A lysine on a loop of the target stands out at this site, its positive charge facing acidic side chains on the binder. The target is a DUF6538 domain-containing protein from Comamonadaceae, possibly just one domain of it, and the binder is an antibody Fv. All structures and binding effects here are computed, not measured.

Target sequence: MNQATVTRFPGVHRRADSGIYQFGLRAPQDLLAHFPSGWAIRASLKTSDLKEANAKAKALHAEWSGMCNSS

Starting binder: VH: EVQLVESGGALVQPGRSLRLSCAASGFSFSFYSMHWVRQAPGKGLEWVSGISWKGRPLGYADSVKGRFTISRDNAKNSLYLQVNSLRAEDTALYYCVKVLRFFTGGMPEGNGGIYWGQGTLVTVSS VL: DIVMTQFPLSLPVTPGEPASISCRSSQSLLNSVGFTLLDWYLQKPGQSPQLLIYLVDDRFSGVPDRFSGSGSGTDFTLKISRVEAEDVGVYYCMQDLHGPTFGQGTRLEIK

Structure prediction before any mutation:
């Protein structure tokens, strides 16, 4: 018997105080000078629904990866 | 320290052309998208054009399409705007703007992702 | 082509009092990913514009917590809980969904 489970996309976490999901992406070592906070992305996903949070995080991650790899 | 210094603004007759430049320093220029925003005297702000960190134009305001061309030279840490067929309504202070923002409307990096220069004045008068 | 309409256009305030600025867009600013692409800028007298709020309600780095944003769909609000003298200037909302456009500006003055 298989049930679909919704797991958090890497970097997605839920704030305890609000239940709103956030997304964090650590800056790669070679880019730390451009990101003194240590984060390439650190932002509210503006939702308490995990499926929506994952979709937003995945879109942000894909855009970041495309920027880093495109020429 | 981040510095954005615009130049190339002048008093010109309608139909003429100018090349606006923005010299950037104090940051790794090639990592940031760059934009031009203009402000007519006594008026509000109008986005003109943007260019990605790799040099791909992000678009143009309808009022300038076909007449203006954005470009950059990452080796010279410079942003450019070629402004052709100038009209009286192009009279404005043109700002150079440094932005790190994702195209899908994602999150600006919260530690200094958006800066504006002081602007260069273009006056189009007969 | 998205029209941004601000009101009021002129806002005289007494120092220490709250202020509220409204911005209405001609269409929803929600993108296909689920973010609402609405920013607020302040242009102080004689200065270049500076970012205050992005994505409706996120304060930019260094912006005091007396500034807050709210809204959804087409109706947005910037609030200042207690106006200070350094808050004088012109406030702009901006949409970034389809080719950025700005509101007309709201001039905040101390009376």
């Amino acid at each position: 018997m298989n049930q679909a489970t919704v797991t958090r996309f890497p970097g997605v976490h839920r704030r305890a105080d609000s239940g709103i999901y956030q997304f964090g992406l650590r800056a790669p070592q070679d880019l730390l000078a451009h990101f003194p906070s240590g984060w390439a992305i650190r932002a509210s996903l503006k939702t308490s629904d995990l499926k929506e949070a994952n979709a937003k995080a995945k879109a942000l991650h894909a855009e970041w990866s495309g920027m880093c790899n495109s020429s | 320290e981040v510095q954005l210094v615009e130049s190339g603004g002048a008093l010109v007759q309608p139909g003429r052309s100018l090349r606006l430049s923005c010299a950037a320093s104090g940051f790794s220029f090639s990592f940031y998208s760059m934009h031009w925003v203009r402000q007519a005297p006594g008026k509000g702000l109008e986005w003109v054009s943007g260019i990605s960190w790799k040099g791909r134009p992000l678009g143009y305001a309808d009022s300038v399409k076909g007449r203006f061309t954005i470009s950059r030279d990452n080796a010279k840490n410079s942003l450019y705007l070629q402004v052709n067929s100038l009209r009286a309504e192009d009279t404005a202070l043109y700002y150079c703007v440094k932005v790190l923002r994702f195209f899908t409307g994602g999150m600006p990096e919260g530690n200094g992702g958006i800066y504006w220069g002081q602007g260069t004045l273009v006056t189009v008068s007969s | 082509d998205i029209v941004m309409t601000q009101f009021p256009l002129s806002l005289p305030v007494t120092p220490g009092e709250p202020a509220s600025i409204s911005c209405r867009s001609s269409q929803s600013l929600l993108n296909s990913v689920g973010f609402t692409l609405l920013d607020w800028y302040l242009q102080k007298p004689g200065q270049s514009p500076q970012l205050l709020i992005y994505l409706v309600d996120d304060r930019f780095s260094g912006v005091p917590d007396r500034f807050s944003g709210s809204g959804s769909g087409t109706d947005f609000t910037l609030k200042i809980s207690r106006v200070e003298a350094e808050d004088v200037g012109v406030y702009y909302c901006m949409q970034d969904l389809h080719g950025p456009t700005f509101g007309q500006g709201t001039r905040l003055e101390i009376k």

Numbering runs sequentially along each chain, not by an antibody scheme. Binder residues are marked heavy or light, and unmarked residues belong to the target.

The lysine is Lys46, which forms salt bridges with light Asp57 and Asp58 in CDR-L2. Nearby, CDR-L1 meets Leu45, Lys56 and Ala59. CDR-H3 lies against the helix carrying Glu63 and Trp64, and CDR-H2 meets Met67 and Ser70 farther along it. In CDR-H1, heavy Phe31 rests among Leu31, His34, Phe35 and Trp64. Each design is built from, and compared with, the best one so far, called the working design.

Heavy Phe103Gly gives a binder likely on par with the working design. This CDR-H3 residue loses its packing and backbone hydrogen bond with Glu63, while heavy Leu100 leaves Phe35 and heavy Phe102 leaves Ile41. A new hydrogen bond from heavy Tyr32 to the His34 backbone may compensate. The change is not kept.

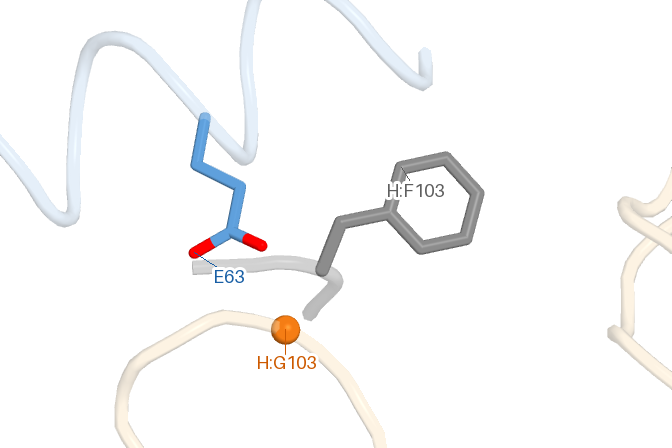
Heavy Phe103Gly beside Glu63, with the old side chain gray, the new one orange and target residues blue. Here and below, any dashes link polar atoms that lie close in one sampled model; the description keeps to bonds found in a majority of the models.

The binder with light Asp57Tyr is predicted to underperform the working design by a wide margin. The aspartate pairs with Lys46, and with tyrosine in its place the complex cannot be modelled reliably. Trading a complementary charge for a bulky neutral ring is the probable cause. The aspartate stays.

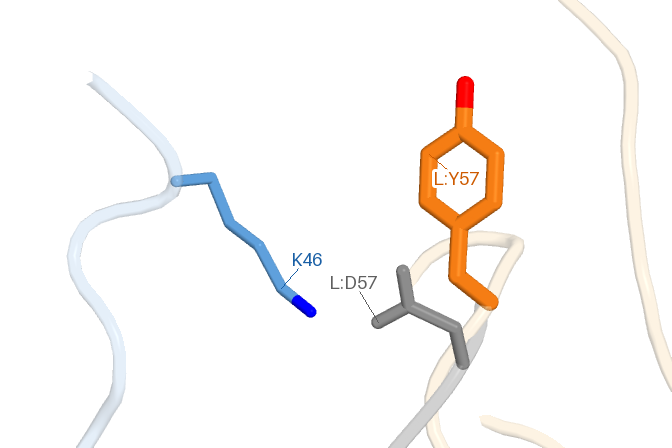
Light Asp57Tyr with Lys46.

In this model, heavy Tyr32Phe appears to leave the binder no better or worse at binding the target. The CDR-H1 tyrosine only grazes His34, and phenylalanine makes no consistent contact. Heavy Phe31 also slips off Phe35. The hydroxyl seems to matter little here, and the change is set aside.

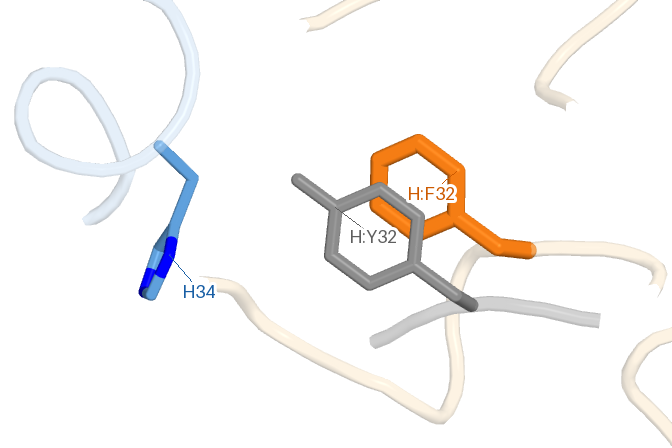
Heavy Tyr32Phe with His34.

Heavy Leu100Arg/light Phe35Leu yields a binder likely far looser than the working design. Heavy Leu100 in CDR-H3 lies against the target's Phe35, and light Phe35 in CDR-L1 against Leu45 and Lys56. The variant has no dependable bound arrangement. Either a charge beside an aromatic ring or the loss of the light-chain ring could be responsible, and both changes are dropped.

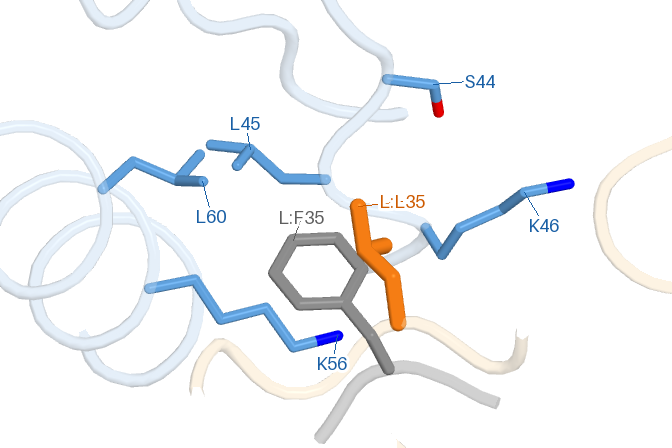
Light Phe35Leu with Ser44, Leu45, Lys46, Lys56 and Leu60.

The binder with heavy Lys54Met is expected to match the working design. The CDR-H2 lysine leans on Ser70, whereas methionine hardly reaches it, and light Leu55 picks up packing with Lys46. The lysine's charge does not appear essential, but removing it brings no advantage, so it remains.

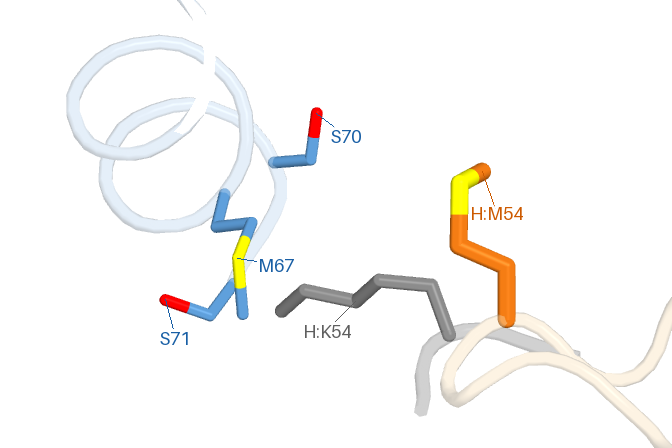
Heavy Lys54Met with Met67, Ser70 and Ser71.

In this model, heavy Ser28Ala/Trp53Tyr appears to make the binder better at binding the target. In CDR-H1, alanine settles against His34, which serine only brushes. In CDR-H2, tyrosine covers Met67 as tryptophan does, preserving a favorable pairing of ring and sulfur. Light Leu55 gains packing with Lys46, and heavy Leu100 loses it with Phe35. The credit cannot be divided between the changes, and both enter the working design.

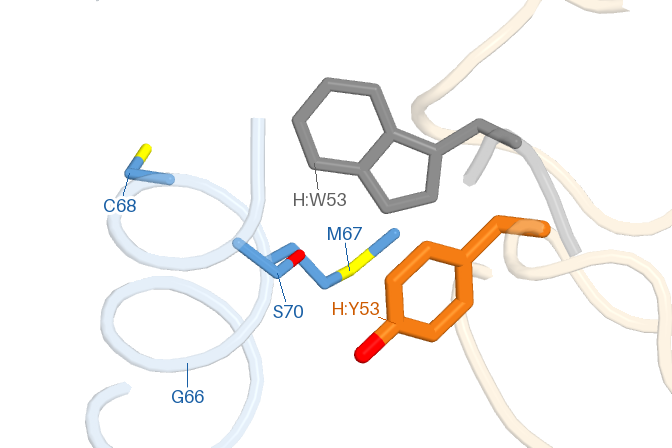
Heavy Trp53Tyr with Gly66, Met67, Cys68 and Ser70.

With heavy Phe27Ser/light Asp57Ile, the binder is likely much looser than the working design. Heavy position 27 in CDR-H1 only skims His34 with either side chain. Isoleucine, however, gives up the salt bridge to Lys46, and light Val33 comes away from Lys56. Together with the tyrosine result, this points to the missing charge, although losing heavy Phe27 could also unsettle its loop. Neither change is kept.

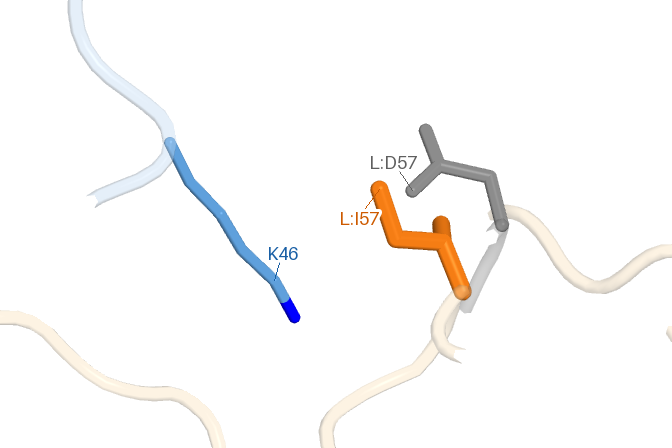
Light Asp57Ile with Lys46.

The binder with heavy Phe103Arg/light Asp58Gln is predicted to fall far short of the working design. The original residues hold Glu63 and Lys46 respectively, and the variant cannot be placed on the target with confidence. Arginine might seem a natural partner for Glu63, but any benefit is hidden in a design that also removes a charge facing Lys46. The cause cannot be isolated, and both changes are discarded.

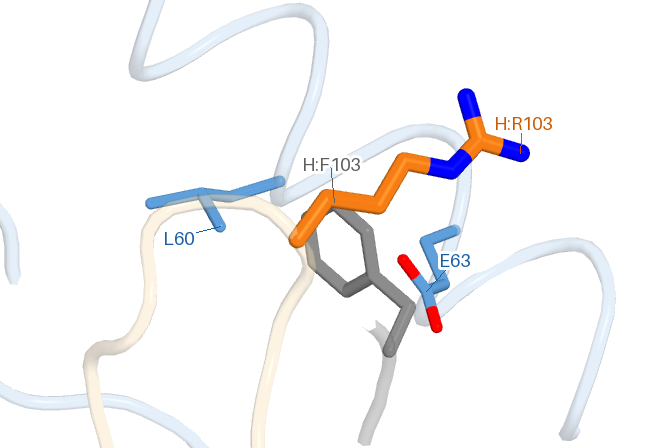
Heavy Phe103Arg, laid onto the earlier pose, with Leu60 and Glu63.

In this model, light Gly34Leu appears to leave the binder worse at binding the target. The CDR-L1 glycine hydrogen-bonds to Lys56 through its backbone. Leucine loses that bond and makes only glancing contact with Glu52 and Lys56, while light Val33 lifts off Lys56 and Ala59. The loop probably needs glycine's small size or backbone freedom to sit close, so glycine stays.

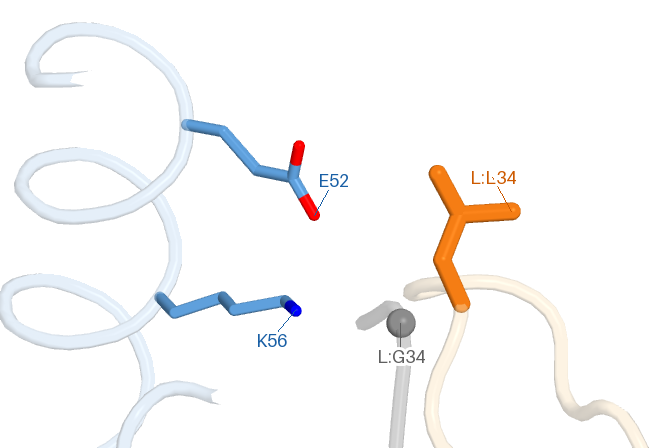
Light Gly34Leu with Glu52 and Lys56.

Heavy Pro108Leu gives a binder likely tighter than the working design. The CDR-H3 proline scarcely meets Ile41, while leucine reaches the ring of Trp64. Heavy Thr104 regains a hydrogen bond to Glu63, and heavy Glu109 forms a backbone-to-backbone hydrogen bond with Ala40, on a target strand. Leucine plausibly both adds hydrophobic contact and frees a backbone that proline constrains. The change joins the working design.

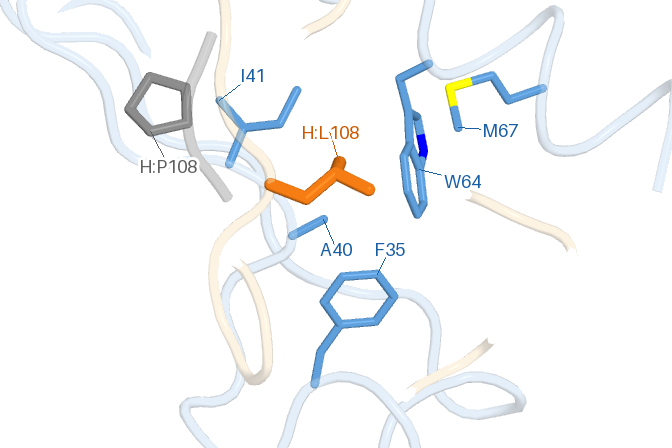
Heavy Pro108Leu with Phe35, Ala40, Ile41, Trp64 and Met67.

The binder with heavy Phe103Gly, now on this newer background, is predicted to underperform the working design. Glycine keeps the backbone hydrogen bond to Glu63 but has no side chain to lay against it. The same change was neutral earlier, so the ring's value seems to depend on its surroundings, and this time no compensating contact appears. Phenylalanine is retained.

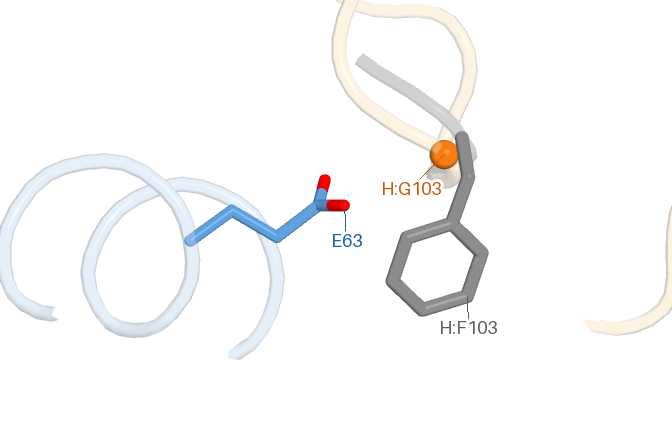
Heavy Phe103Gly with Glu63.

In this model, heavy Lys54Arg/light Leu55Trp appears to weaken binding. Arginine reproduces the packing and hydrogen bond that lysine now makes with Ser70. In CDR-L2, tryptophan keeps the leucine's contacts with Lys46 and adds Ala43. Yet heavy Thr104 loses its hydrogen bonds to Glu63, and light Phe35 loses touch with Lys46. The larger side chains may shift the binder enough to cost more than they add. Both are left out.

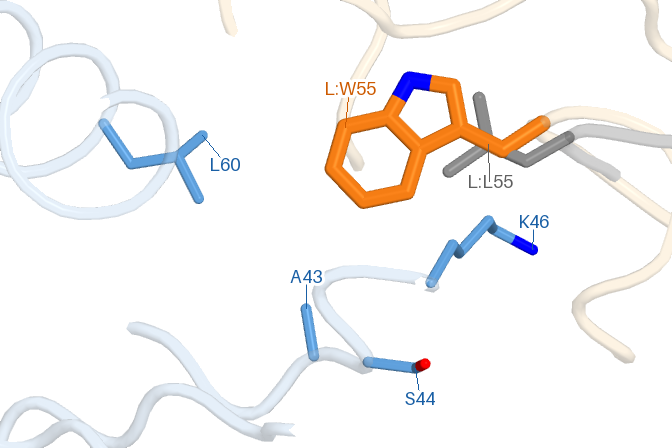
Light Leu55Trp with Ala43, Ser44, Lys46 and Leu60.

Heavy Tyr53Gln/Thr104Arg makes a binder likely looser than the working design. Glutamine retains little of the tyrosine's contact with Met67. Arginine forms a salt bridge with Glu63, but gives up the threonine's hydrogen bonds to it and its packing with Ala59. The new charge pair apparently does not cover the combined losses, though either change could carry the cost. Neither is adopted.

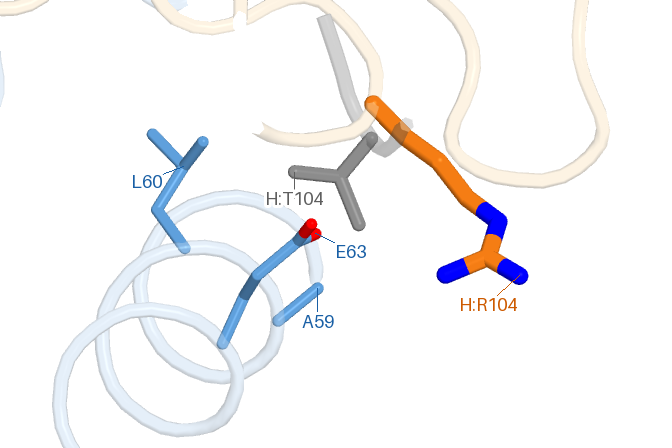
Heavy Thr104Arg with Ala59, Leu60 and Glu63.

The binder with heavy Phe102Leu/Asn111Lys is predicted to outbind the working design by a large margin. Both positions are in CDR-H3. Leucine keeps the phenylalanine's contacts with Ile41, Glu63 and Met67 but not those with Leu60 and Trp64, and heavy Thr104 closes in on Leu60 and Glu63. Lysine makes a backbone-to-backbone hydrogen bond with His34, where asparagine now only brushes His34 and Pro36. The loop may simply seat better, since the new bond does not involve the lysine's charge. The changes are carried forward together, with their separate shares unknown.

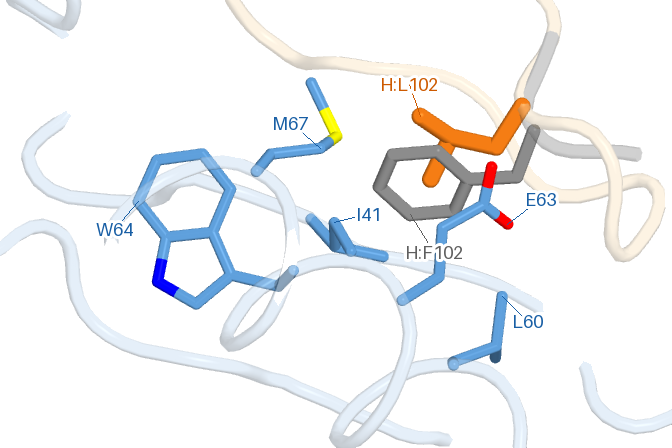
Heavy Phe102Leu with Ile41, Leu60, Glu63, Trp64 and Met67.

In this model, heavy Phe103Gly/Met107Val appears to leave the binder worse at binding the target. Glycine again keeps the backbone bond to Glu63 and loses the packing. At heavy position 107, methionine and valine alike only skirt Ala40, Ile41 and Arg42. Heavy Thr104 also leaves Leu60, and heavy Leu108 leaves Met67. The preceding glycine result suggests that the missing ring contributes, though valine may too. Both changes are dropped.

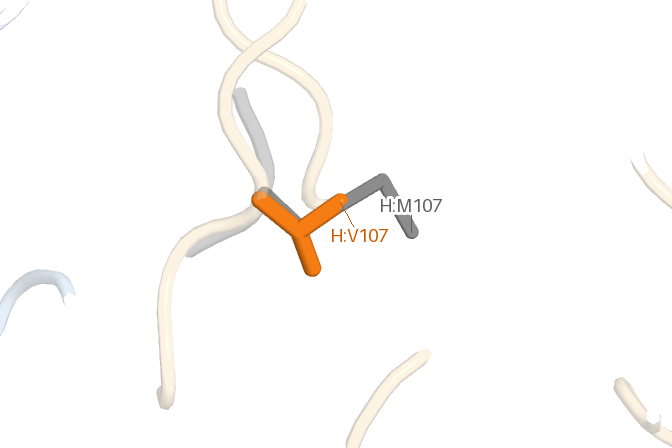
Heavy Met107Val, with no target residue close enough to be drawn.

Heavy Leu100Pro leaves the binder likely level with the working design. By now, neither side chain at this position touches the target consistently. Heavy Leu108 trades Met67 for the target's Phe35, heavy Lys111 gains a hydrogen bond to the Ala33 backbone, and heavy Phe103 loses its packing with Glu63. These shifts seem to cancel, and leucine stays.

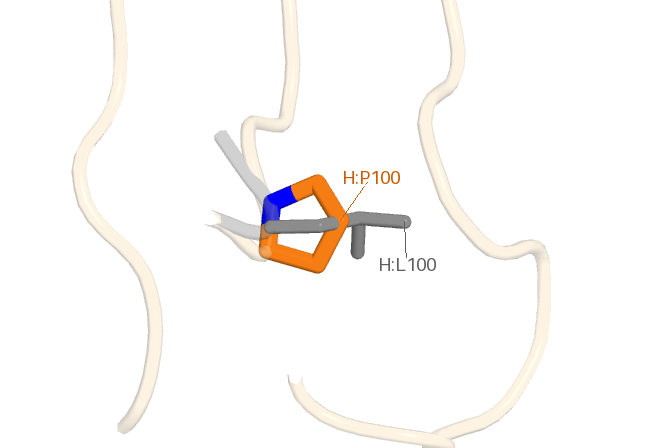
Heavy Leu100Pro, with no target residue near enough to be drawn.

The binder with heavy Ser30Arg is expected to match the working design. The CDR-H1 serine grazes Ser71, and arginine grazes His34 instead. The position seems too peripheral for the added charge to matter, and the change is not kept.

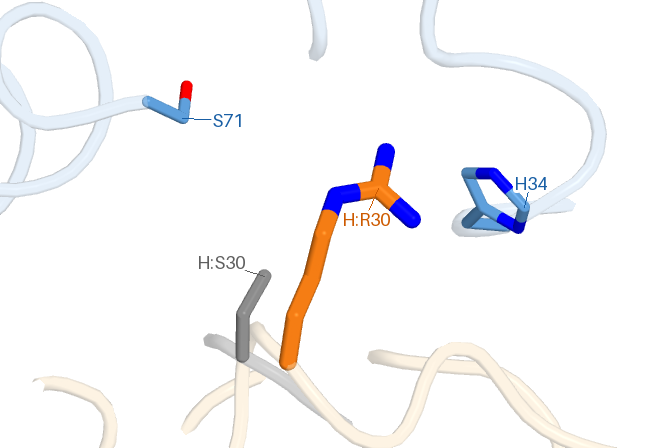
Heavy Ser30Arg with His34 and Ser71.

The best design overall carries heavy Ser28Ala/Trp53Tyr/Phe102Leu/Pro108Leu/Asn111Lys with the light chain unchanged. It is predicted to bind far better than the starting binder, and its interface is modelled with confidence.

Final binder: VH: EVQLVESGGALVQPGRSLRLSCAASGFAFSFYSMHWVRQAPGKGLEWVSGISYKGRPLGYADSVKGRFTISRDNAKNSLYLQVNSLRAEDTALYYCVKVLRLFTGGMLEGKGGIYWGQGTLVTVSS VL: DIVMTQFPLSLPVTPGEPASISCRSSQSLLNSVGFTLLDWYLQKPGQSPQLLIYLVDDRFSGVPDRFSGSGSGTDFTLKISRVEAEDVGVYYCMQDLHGPTFGQGTRLEIK

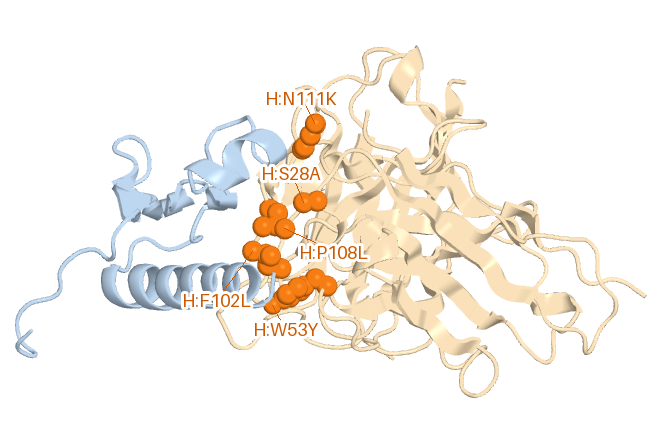
The final complex, with the target pale blue, the binder pale orange and the side chains that differ from the start as orange spheres.

On the light chain, the predictions favor acidic side chains at positions 57 and 58 facing Lys46, with the firmer evidence at 57. They also favor light Gly34 close against Lys56, flanked by light Val33 and Phe35. Designs that neutralize either aspartate, or add bulk at light 34 or 55, all have weaker predicted binding, though several include a second change.

On the heavy chain, the predictions favor nonpolar cover for the patch around Ile41, Trp64 and Met67: leucines at 102 and 108, with aromatic rings at 31 and 53. Glu63 appears well served by the ring and backbone of heavy Phe103 and the hydrogen bonds of heavy Thr104, and neither design placing arginine there helps. Heavy Ala28 against His34, and backbone bonds from heavy Glu109 to Ala40 and heavy Lys111 to His34, complete the interface. Heavy positions 30, 32, 54 and 100 each tolerate a substitution without predicted gain. In CDR-H3, the predictions argue against proline at 108 and, once leucine is there, against glycine at 103.